# An antibody Fv against the charged strands of janus-B

The surface that this antibody Fv covered on sex-regulated protein janus-B, from Drosophila pseudoobscura pseudoobscura, consisted mostly of strands and their adjoining loops. It was rich in lysines, with a patch of aspartates among them. All structures and outcomes here were computed rather than measured, so every effect on binding is a prediction.

Target sequence: MKILNCFSLIGQCAKPILRTYTSPAADLLKLPRVDIKEGKLRYLLLSVYIHGETKHARTVVRGWNTDSHDDIYYKNVRAMEKLGLCTKCLGGGKMDNDESARKIKIHGSCKTFGAANHHKTKEILLSSSKYKNFNITVKK

Starting design: VH: EVQLVESGGGLVKPGGSLRLSCAASGFTFSDYSMSWVRQTPEKRLEWVAYISYGASYTYFPDSVQGRFTISRDNAKNSLYLQMNSLRAEDTAVYYCARFEWGELEAFDYWGQGTTVTVSS VL: DIVMTQTPLSLSVTPGQPASISCKSSQSLLDSDNRTYLNWYLQKPGQSPQLLIYEVSNRFSGVPDRFSGSGSGTDFTLKISRVEAEDVGVYYCMQSQHYPWTFGGGTKVEIK

Folding the sequences together gives this model.
Amino acid sequence: MKILNCFSLIGQCAKPILRTYTSPAADLLKLPRVDIKEGKLRYLLLSVYIHGETKHARTVVRGWNTDSHDDIYYKNVRAMEKLGLCTKCLGGGKMDNDESARKIKIHGSCKTFGAANHHKTKEILLSSSKYKNFNITVKK
Amino acid sequence: EVQLVESGGGLVKPGGSLRLSCAASGFTFSDYSMSWVRQTPEKRLEWVAYISYGASYTYFPDSVQGRFTISRDNAKNSLYLQMNSLRAEDTAVYYCARFEWGELEAFDYWGQGTTVTVSS
Amino acid sequence: DIVMTQTPLSLSVTPGQPASISCKSSQSLLDSDNRTYLNWYLQKPGQSPQLLIYEVSNRFSGVPDRFSGSGSGTDFTLKISRVEAEDVGVYYCMQSQHYPWTFGGGTKVEIK
């Protein structure tokens, strides 16, 4: 069970109950850069980092077919806190991911966090093994 | 000059099947998601099927889920609606409609429609 | 399902006079991207529907500026500042916010 949050990164002692110990740095490096569903999605661009260590921030793309960008945000914040990691949202938008066509369309914004840098999102997608051969367009 | 031309409508008995076609021209068909929208004799409009531009995913309302199948052939610029287990309530004019994702989020072009009549 | 309710069911308008059509949704159409996916269509006699207004207030290409849309949340209005003979037909609002996508029941506009 991982109930650790960003404060746990500062050396809080281990509890006597069984816990899975992983270093936050190792967990940060293992995070998928891209985790998006197929279909019409809301997405966020997130900066994930060890609390107080902004040098090692990792930018990730998260896209889900939910009713709200806020749902995506809080789900990811909670998951990252369990790993001892902090999350900052860099903005959001919408995607249409058609994996059979190997095409992704990106546009739009998020009310709470503003528009993501969609060209950065495109770069991250193209750097992944799954999406490197996709036709990815940023729409106005 | 976007054009969408539906065909395949006709008279069919309850429980029967029918396949509609839509021929697209004047735009890059494989760049657009497509839908079928029907208009009942009472002039109500009902969305009945959606297919993504690469056919990777589809959506249906509960009223036709499990009975209707939507498909496309991007090489032939064609959209299809397979309708099975037809009911009297499926009697309508069926329109092929193009969905413009992003800016519009709307059906920007419609075909002329093809009439389906389901009666004993 | 989101129910879209239009009023009135029909309108008779003297040419050159304004017309106003109301559309109410059973749930808010405001998305978490701060957009509202509420559209208006016109079906002229003997024709298929055509897009007039998208995202509450944006006129589609070729739509005259006498057509305007407004509203927010659950309450939306289409206005025609001066009705012309070519404006006769049935007007439908439509939401593309949530599946299933749904249309209003229609408002028939006629010339007196």

HC and LC mark the binder's heavy and light chains, each numbered sequentially. In the starting model, CDR-H2 gathered around target Asp96 and Asp98, CDR-H3 lay across the strands, and CDR-L1 met target Arg42, His69, Lys94 and Lys111.

## Trial 1: HC A55N

With HC A55N, the binder was predicted to bind far less tightly than the starting design. The backbone of HC Ala55 had hydrogen-bonded to target Asp98, whereas the asparagine variant could not be placed reliably. A larger side chain may have disturbed this part of CDR-H2.

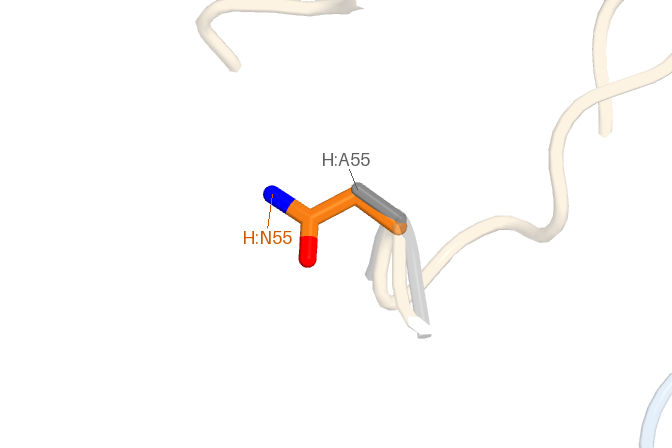
HC A55N, with the old binder laid onto the new pose, has the old side chain in gray and the new in orange, and no target residue (blue in other close-ups) near enough to draw. The close-ups each come from a single predicted structure, whose polar contacts are dashed; the text goes by what most predictions agree on, which may be fewer bonds.

## Trial 2: HC A55G

With HC A55G, the modelled association improved, and the substitution was carried forward. Glycine made the same backbone hydrogen bond to target Asp98, so the contacts did not explain the gain. The loop may have adopted its bound shape more easily without the methyl group.

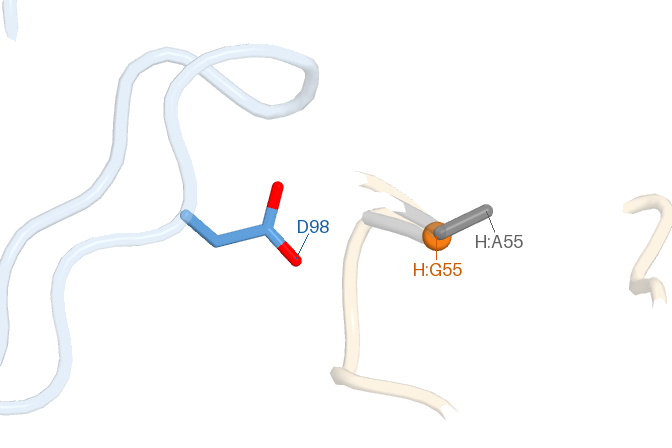
HC A55G is shown beside target Asp98.

## Trial 3: HC E105M

Bearing HC E105M, the binder was expected to bind much less strongly than the best design so far. HC Glu105, in CDR-H3, had formed a salt bridge with target Lys40. Methionine offered similar length without the charge, and the complex became uncertain, suggesting that the carboxylate mattered.

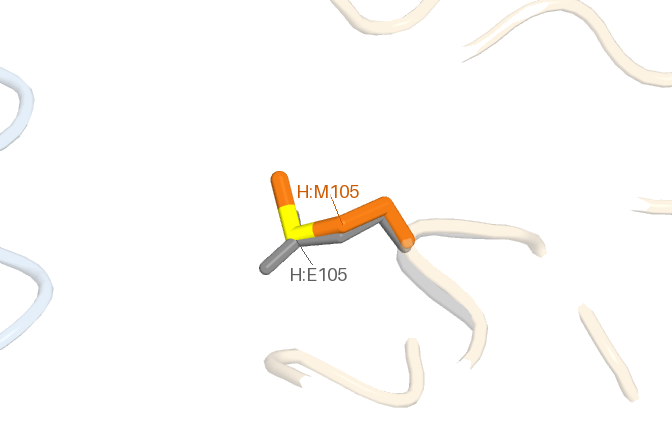
HC E105M is shown with the old binder overlaid on the new pose and no target residue within drawing range.

## Trial 4: HC E100G

On substitution of HC E100G, predicted binding deteriorated sharply. HC Glu100 had paired with target Lys139, and no dependable pose emerged without it. Glycine removed the charge and may also have loosened CDR-H3, effects this trial could not separate.

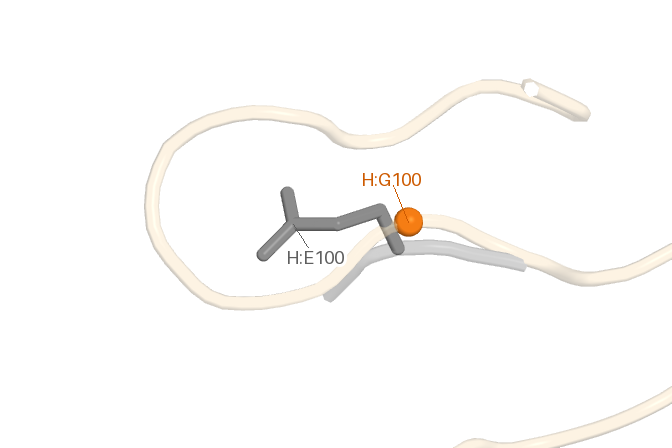
HC E100G appears with the old binder superposed on the new pose and no target residue close enough to draw.

## Trial 5: HC E103D

With HC E103D installed, the design was computed to be a far inferior binder. HC Glu103 had only grazed target His107, yet shortening it, with the charge intact, left the binding mode unresolved. So faint a contact did not account for the loss.

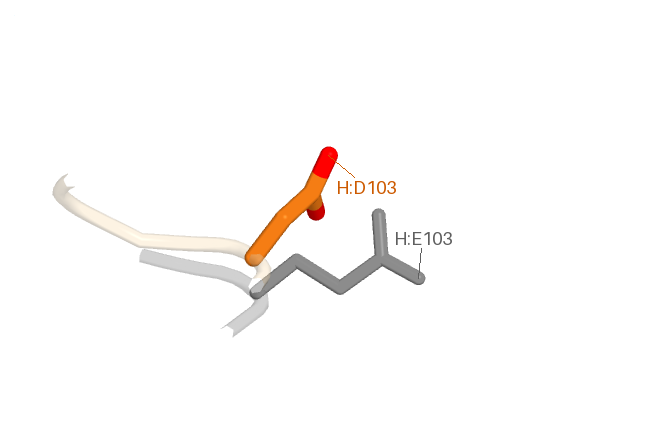
HC E103D is shown with no target residue near enough to include.

## Trial 6: HC F99Y

With HC F99Y, the binder appeared in the model to bind more tightly, and this became the best design so far. HC Phe99, at the base of CDR-H3, had just brushed target Lys40, whereas tyrosine hydrogen-bonded to it. The added hydroxyl probably gave the lysine a polar partner while preserving the ring's packing. In CDR-H2, HC Ser56 exchanged a hydrogen bond to the backbone of target Glu99 for one to target Ser100.

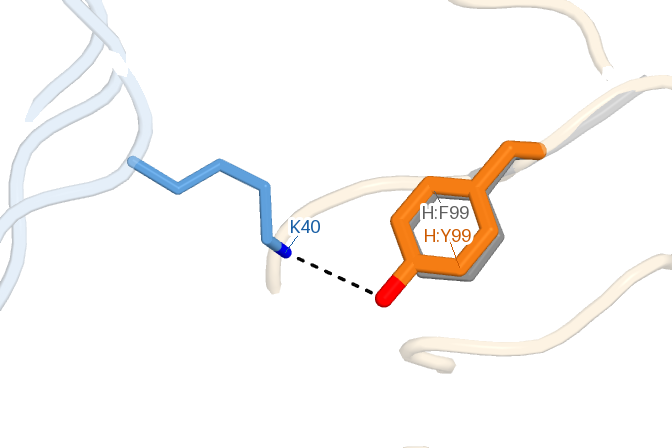
HC F99Y is shown with target Lys40.

## Trial 7: HC Y57W

With HC Y57W, the predicted association deteriorated greatly. HC Tyr57 had rested against target Gly39 and Lys40 and hydrogen-bonded to target Asp96. The tryptophan variant found no convincing placement, perhaps because the bulkier ring, lacking a hydroxyl, could not fill both roles.

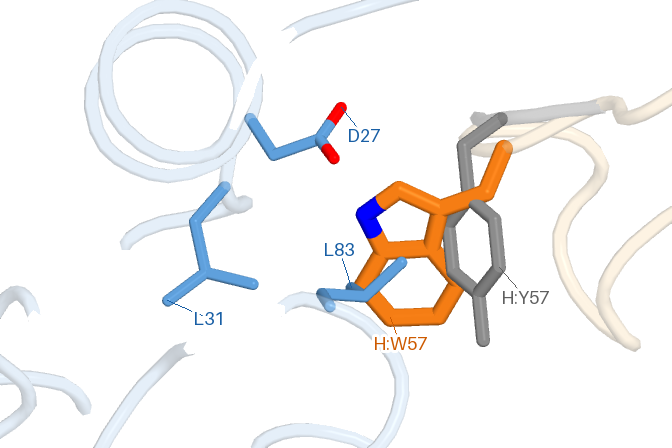
HC Y57W is shown with target Asp27, Leu31 and Leu83, the old binder laid onto the new pose.

## Trial 8: LC S32N

Bearing LC S32N, the binder was predicted to bind much less strongly. LC Ser32, in CDR-L1, had nestled against target Ser68 and His69, hydrogen-bonding to target Arg42, His69 and, backbone to backbone, Lys111. Asparagine kept only the Ser68 packing and bonded instead to the backbone of target Asp67, suggesting that it was too large for the niche.

Elsewhere, the salt bridge with target Arg42 passed from LC Asp31 to LC Asp33, and HC Ser56 lost its hydrogen bonds to target Ser100. New contacts from HC Tyr53 and Tyr57 to target Asp98 did not compensate.

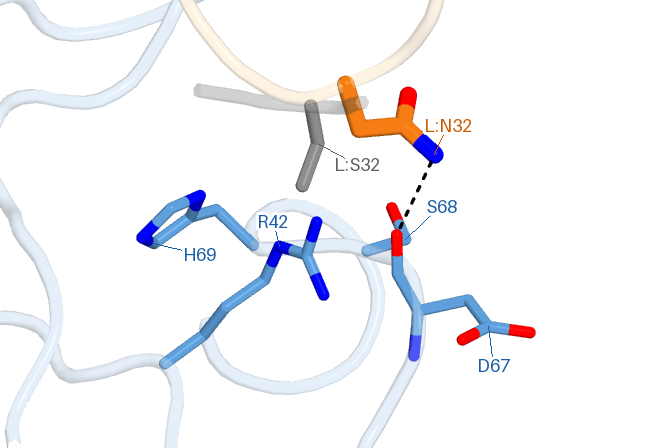
LC S32N is shown among target Arg42, Asp67, Ser68 and His69.

## Trial 9: HC G55K

With HC G55K, computed binding fell far below that of the best design so far. HC Gly55 had offered its backbone to target Asp98, and with lysine the pose was unreliable. Any attraction to that aspartate was presumably outweighed by the cost of fitting a long side chain into the loop.

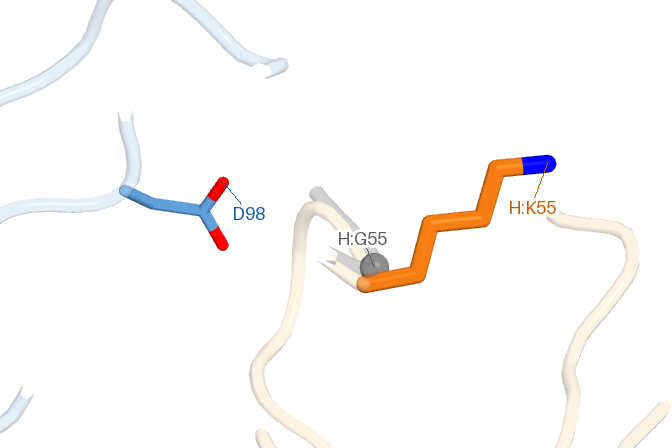
HC G55K is shown with target Asp98.

## Trial 10: LC N34D

With LC N34D installed, the design was expected to be an inferior binder. Like LC Asn34 before it, the aspartate lay against target Lys111, but its charge produced no salt bridge.

HC Gly102 and Glu105 gained polar contacts with target Lys94, as did HC Tyr53 with the backbone of target Asp98, while HC Ser56 let go of target Ser100. The cost may have come from this wider shift.

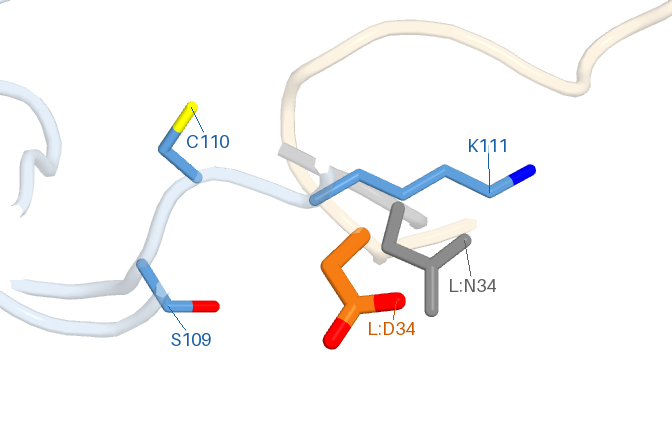
LC N34D is shown beside target Ser109, Cys110 and Lys111.

## Trial 11: LC N34V

With LC N34V, the binder was modelled as binding less tightly. Valine leaned on target Arg42, where asparagine had touched target Lys111. LC Asp33 gained a salt bridge with Arg42, and target Lys94 lost its bridge to LC Asp31 while picking up HC Gly102 and Glu105. HC Ser56 again lost its hydrogen bonds to target Ser100, hinting that this CDR-L1 side chain influenced how the whole Fv sat.

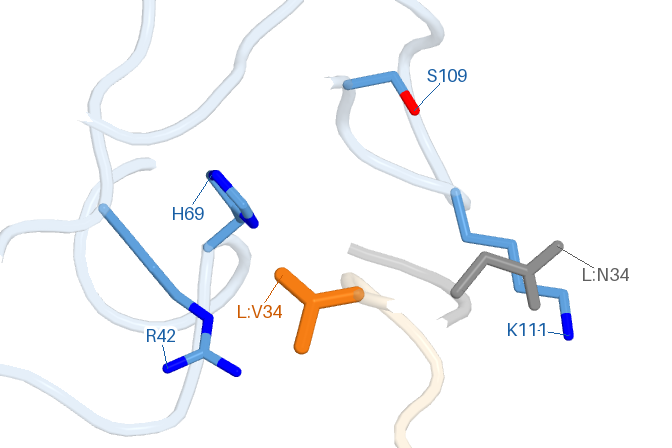
LC N34V is shown with target Arg42, His69, Ser109 and Lys111.

## Trial 12: LC N34G

With LC N34G, the predicted association improved, and the substitution was kept. Contact with target Lys111 dwindled to a light touch, and LC Ser32 lost its hydrogen bond to target Arg42, so the contacts offered no explanation. Glycine may have relaxed the CDR-L1 backbone in a way that asparagine, aspartate and valine could not.

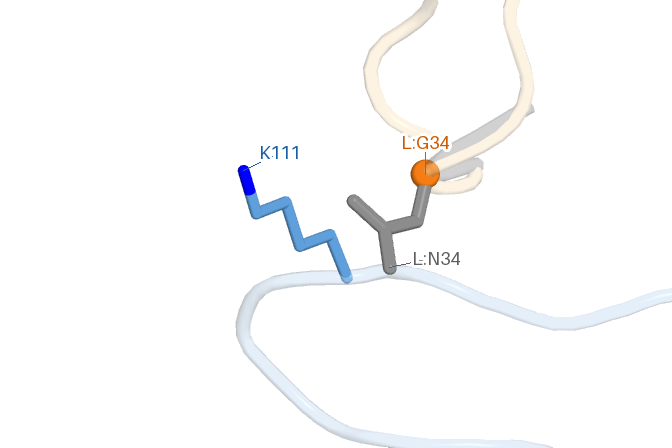
LC N34G is shown beside target Lys111.

## Trial 13: HC S52H

Bearing HC S52H, the binder was computed to bind far less strongly. HC Ser52 had hydrogen-bonded to target Asp98, and the histidine variant had no well-defined complex. An imidazole ring probably crowded the place where CDR-H2 wrapped that carboxylate.

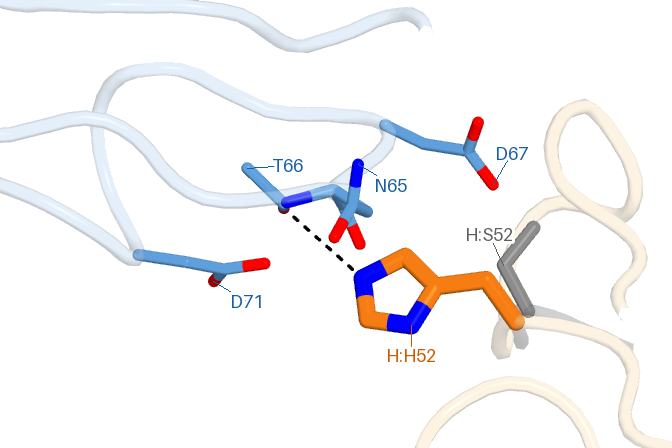
HC S52H is shown with target Asn65, Thr66, Asp67 and Asp71, the old binder overlaid on the new pose.

## Trial 14: HC S33D

With HC S33D, predicted binding deteriorated steeply against the best design so far. HC Ser33, in CDR-H1, had scarcely reached target Asp96. Aspartate put a second negative charge close to that residue, making repulsion the likely cause.

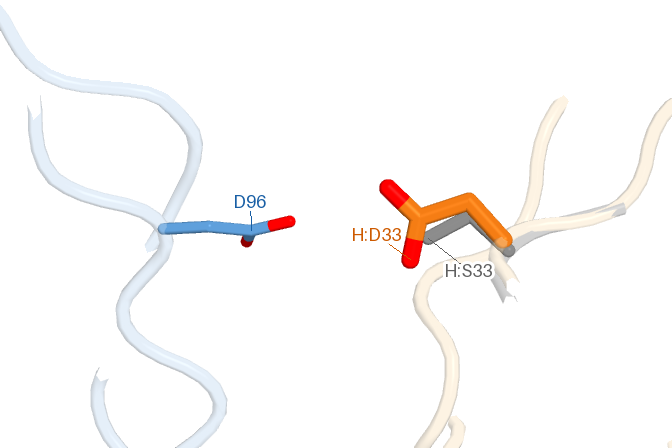
HC S33D is shown with target Asp96.

## Trial 15: HC G55E

With HC G55E installed, the design was predicted to be a much poorer binder. Glycine's backbone hydrogen bond to target Asp98 gave way to an uncertain pose. Repulsion may have contributed, but neutral asparagine and basic lysine had also fared badly, pointing to size or backbone geometry.

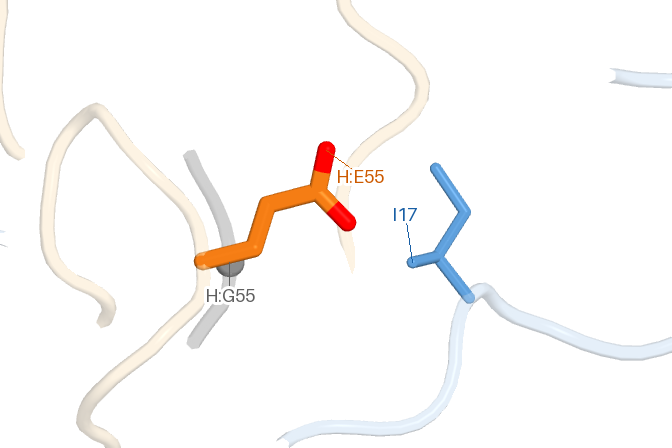
HC G55E is shown with target Ile17, the old binder superposed on the new pose.

## The best design and what the target favors

The best design overall came from trial 12 and carried HC A55G, HC F99Y and LC N34G. Its complex was modelled with confidence, and its predicted binding was far better than that of the starting design.

Final design: VH: EVQLVESGGGLVKPGGSLRLSCAASGFTFSDYSMSWVRQTPEKRLEWVAYISYGGSYTYFPDSVQGRFTISRDNAKNSLYLQMNSLRAEDTAVYYCARYEWGELEAFDYWGQGTTVTVSS VL: DIVMTQTPLSLSVTPGQPASISCKSSQSLLDSDGRTYLNWYLQKPGQSPQLLIYEVSNRFSGVPDRFSGSGSGTDFTLKISRVEAEDVGVYYCMQSQHYPWTFGGGTKVEIK

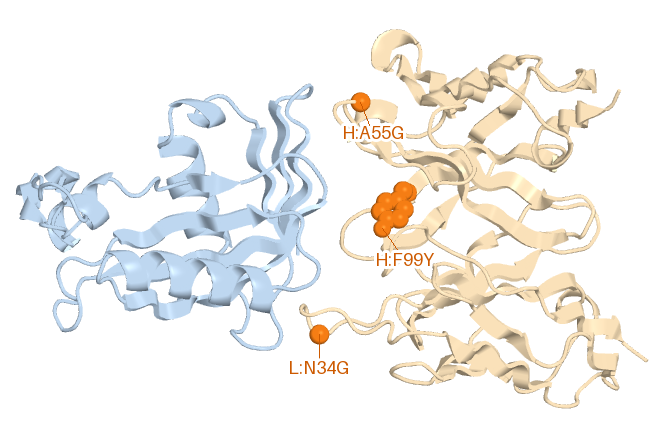
The whole final complex is shown with the target in pale blue, the binder in pale orange and the side chains that differ from the start as orange spheres.

Around target Asp96 and Asp98, the predictions favored a compact, hydrogen-bonding CDR-H2, with serine at HC 52, glycine at HC 55 and tyrosine at HC 57. Toward target Lys40 and Lys139, they favored glutamates at HC 105 and HC 100 and the hydroxyl of HC Tyr99. In CDR-L1, they preferred the small LC Ser32 and Gly34.

HC Trp101 and Tyr53 supplied broad aromatic packing, while HC Asp31, LC Asp31 and LC Asp33 paired with basic target residues, although none of these was varied.

The predictions argued against adding bulk at HC 52, 55 or 57 or at LC 32, removing the CDR-H3 salt bridges, and shortening HC Glu103. Despite the many lysines, they also disfavored the added acids, especially beside target Asp96: negative charge appeared most useful where it met a basic partner directly.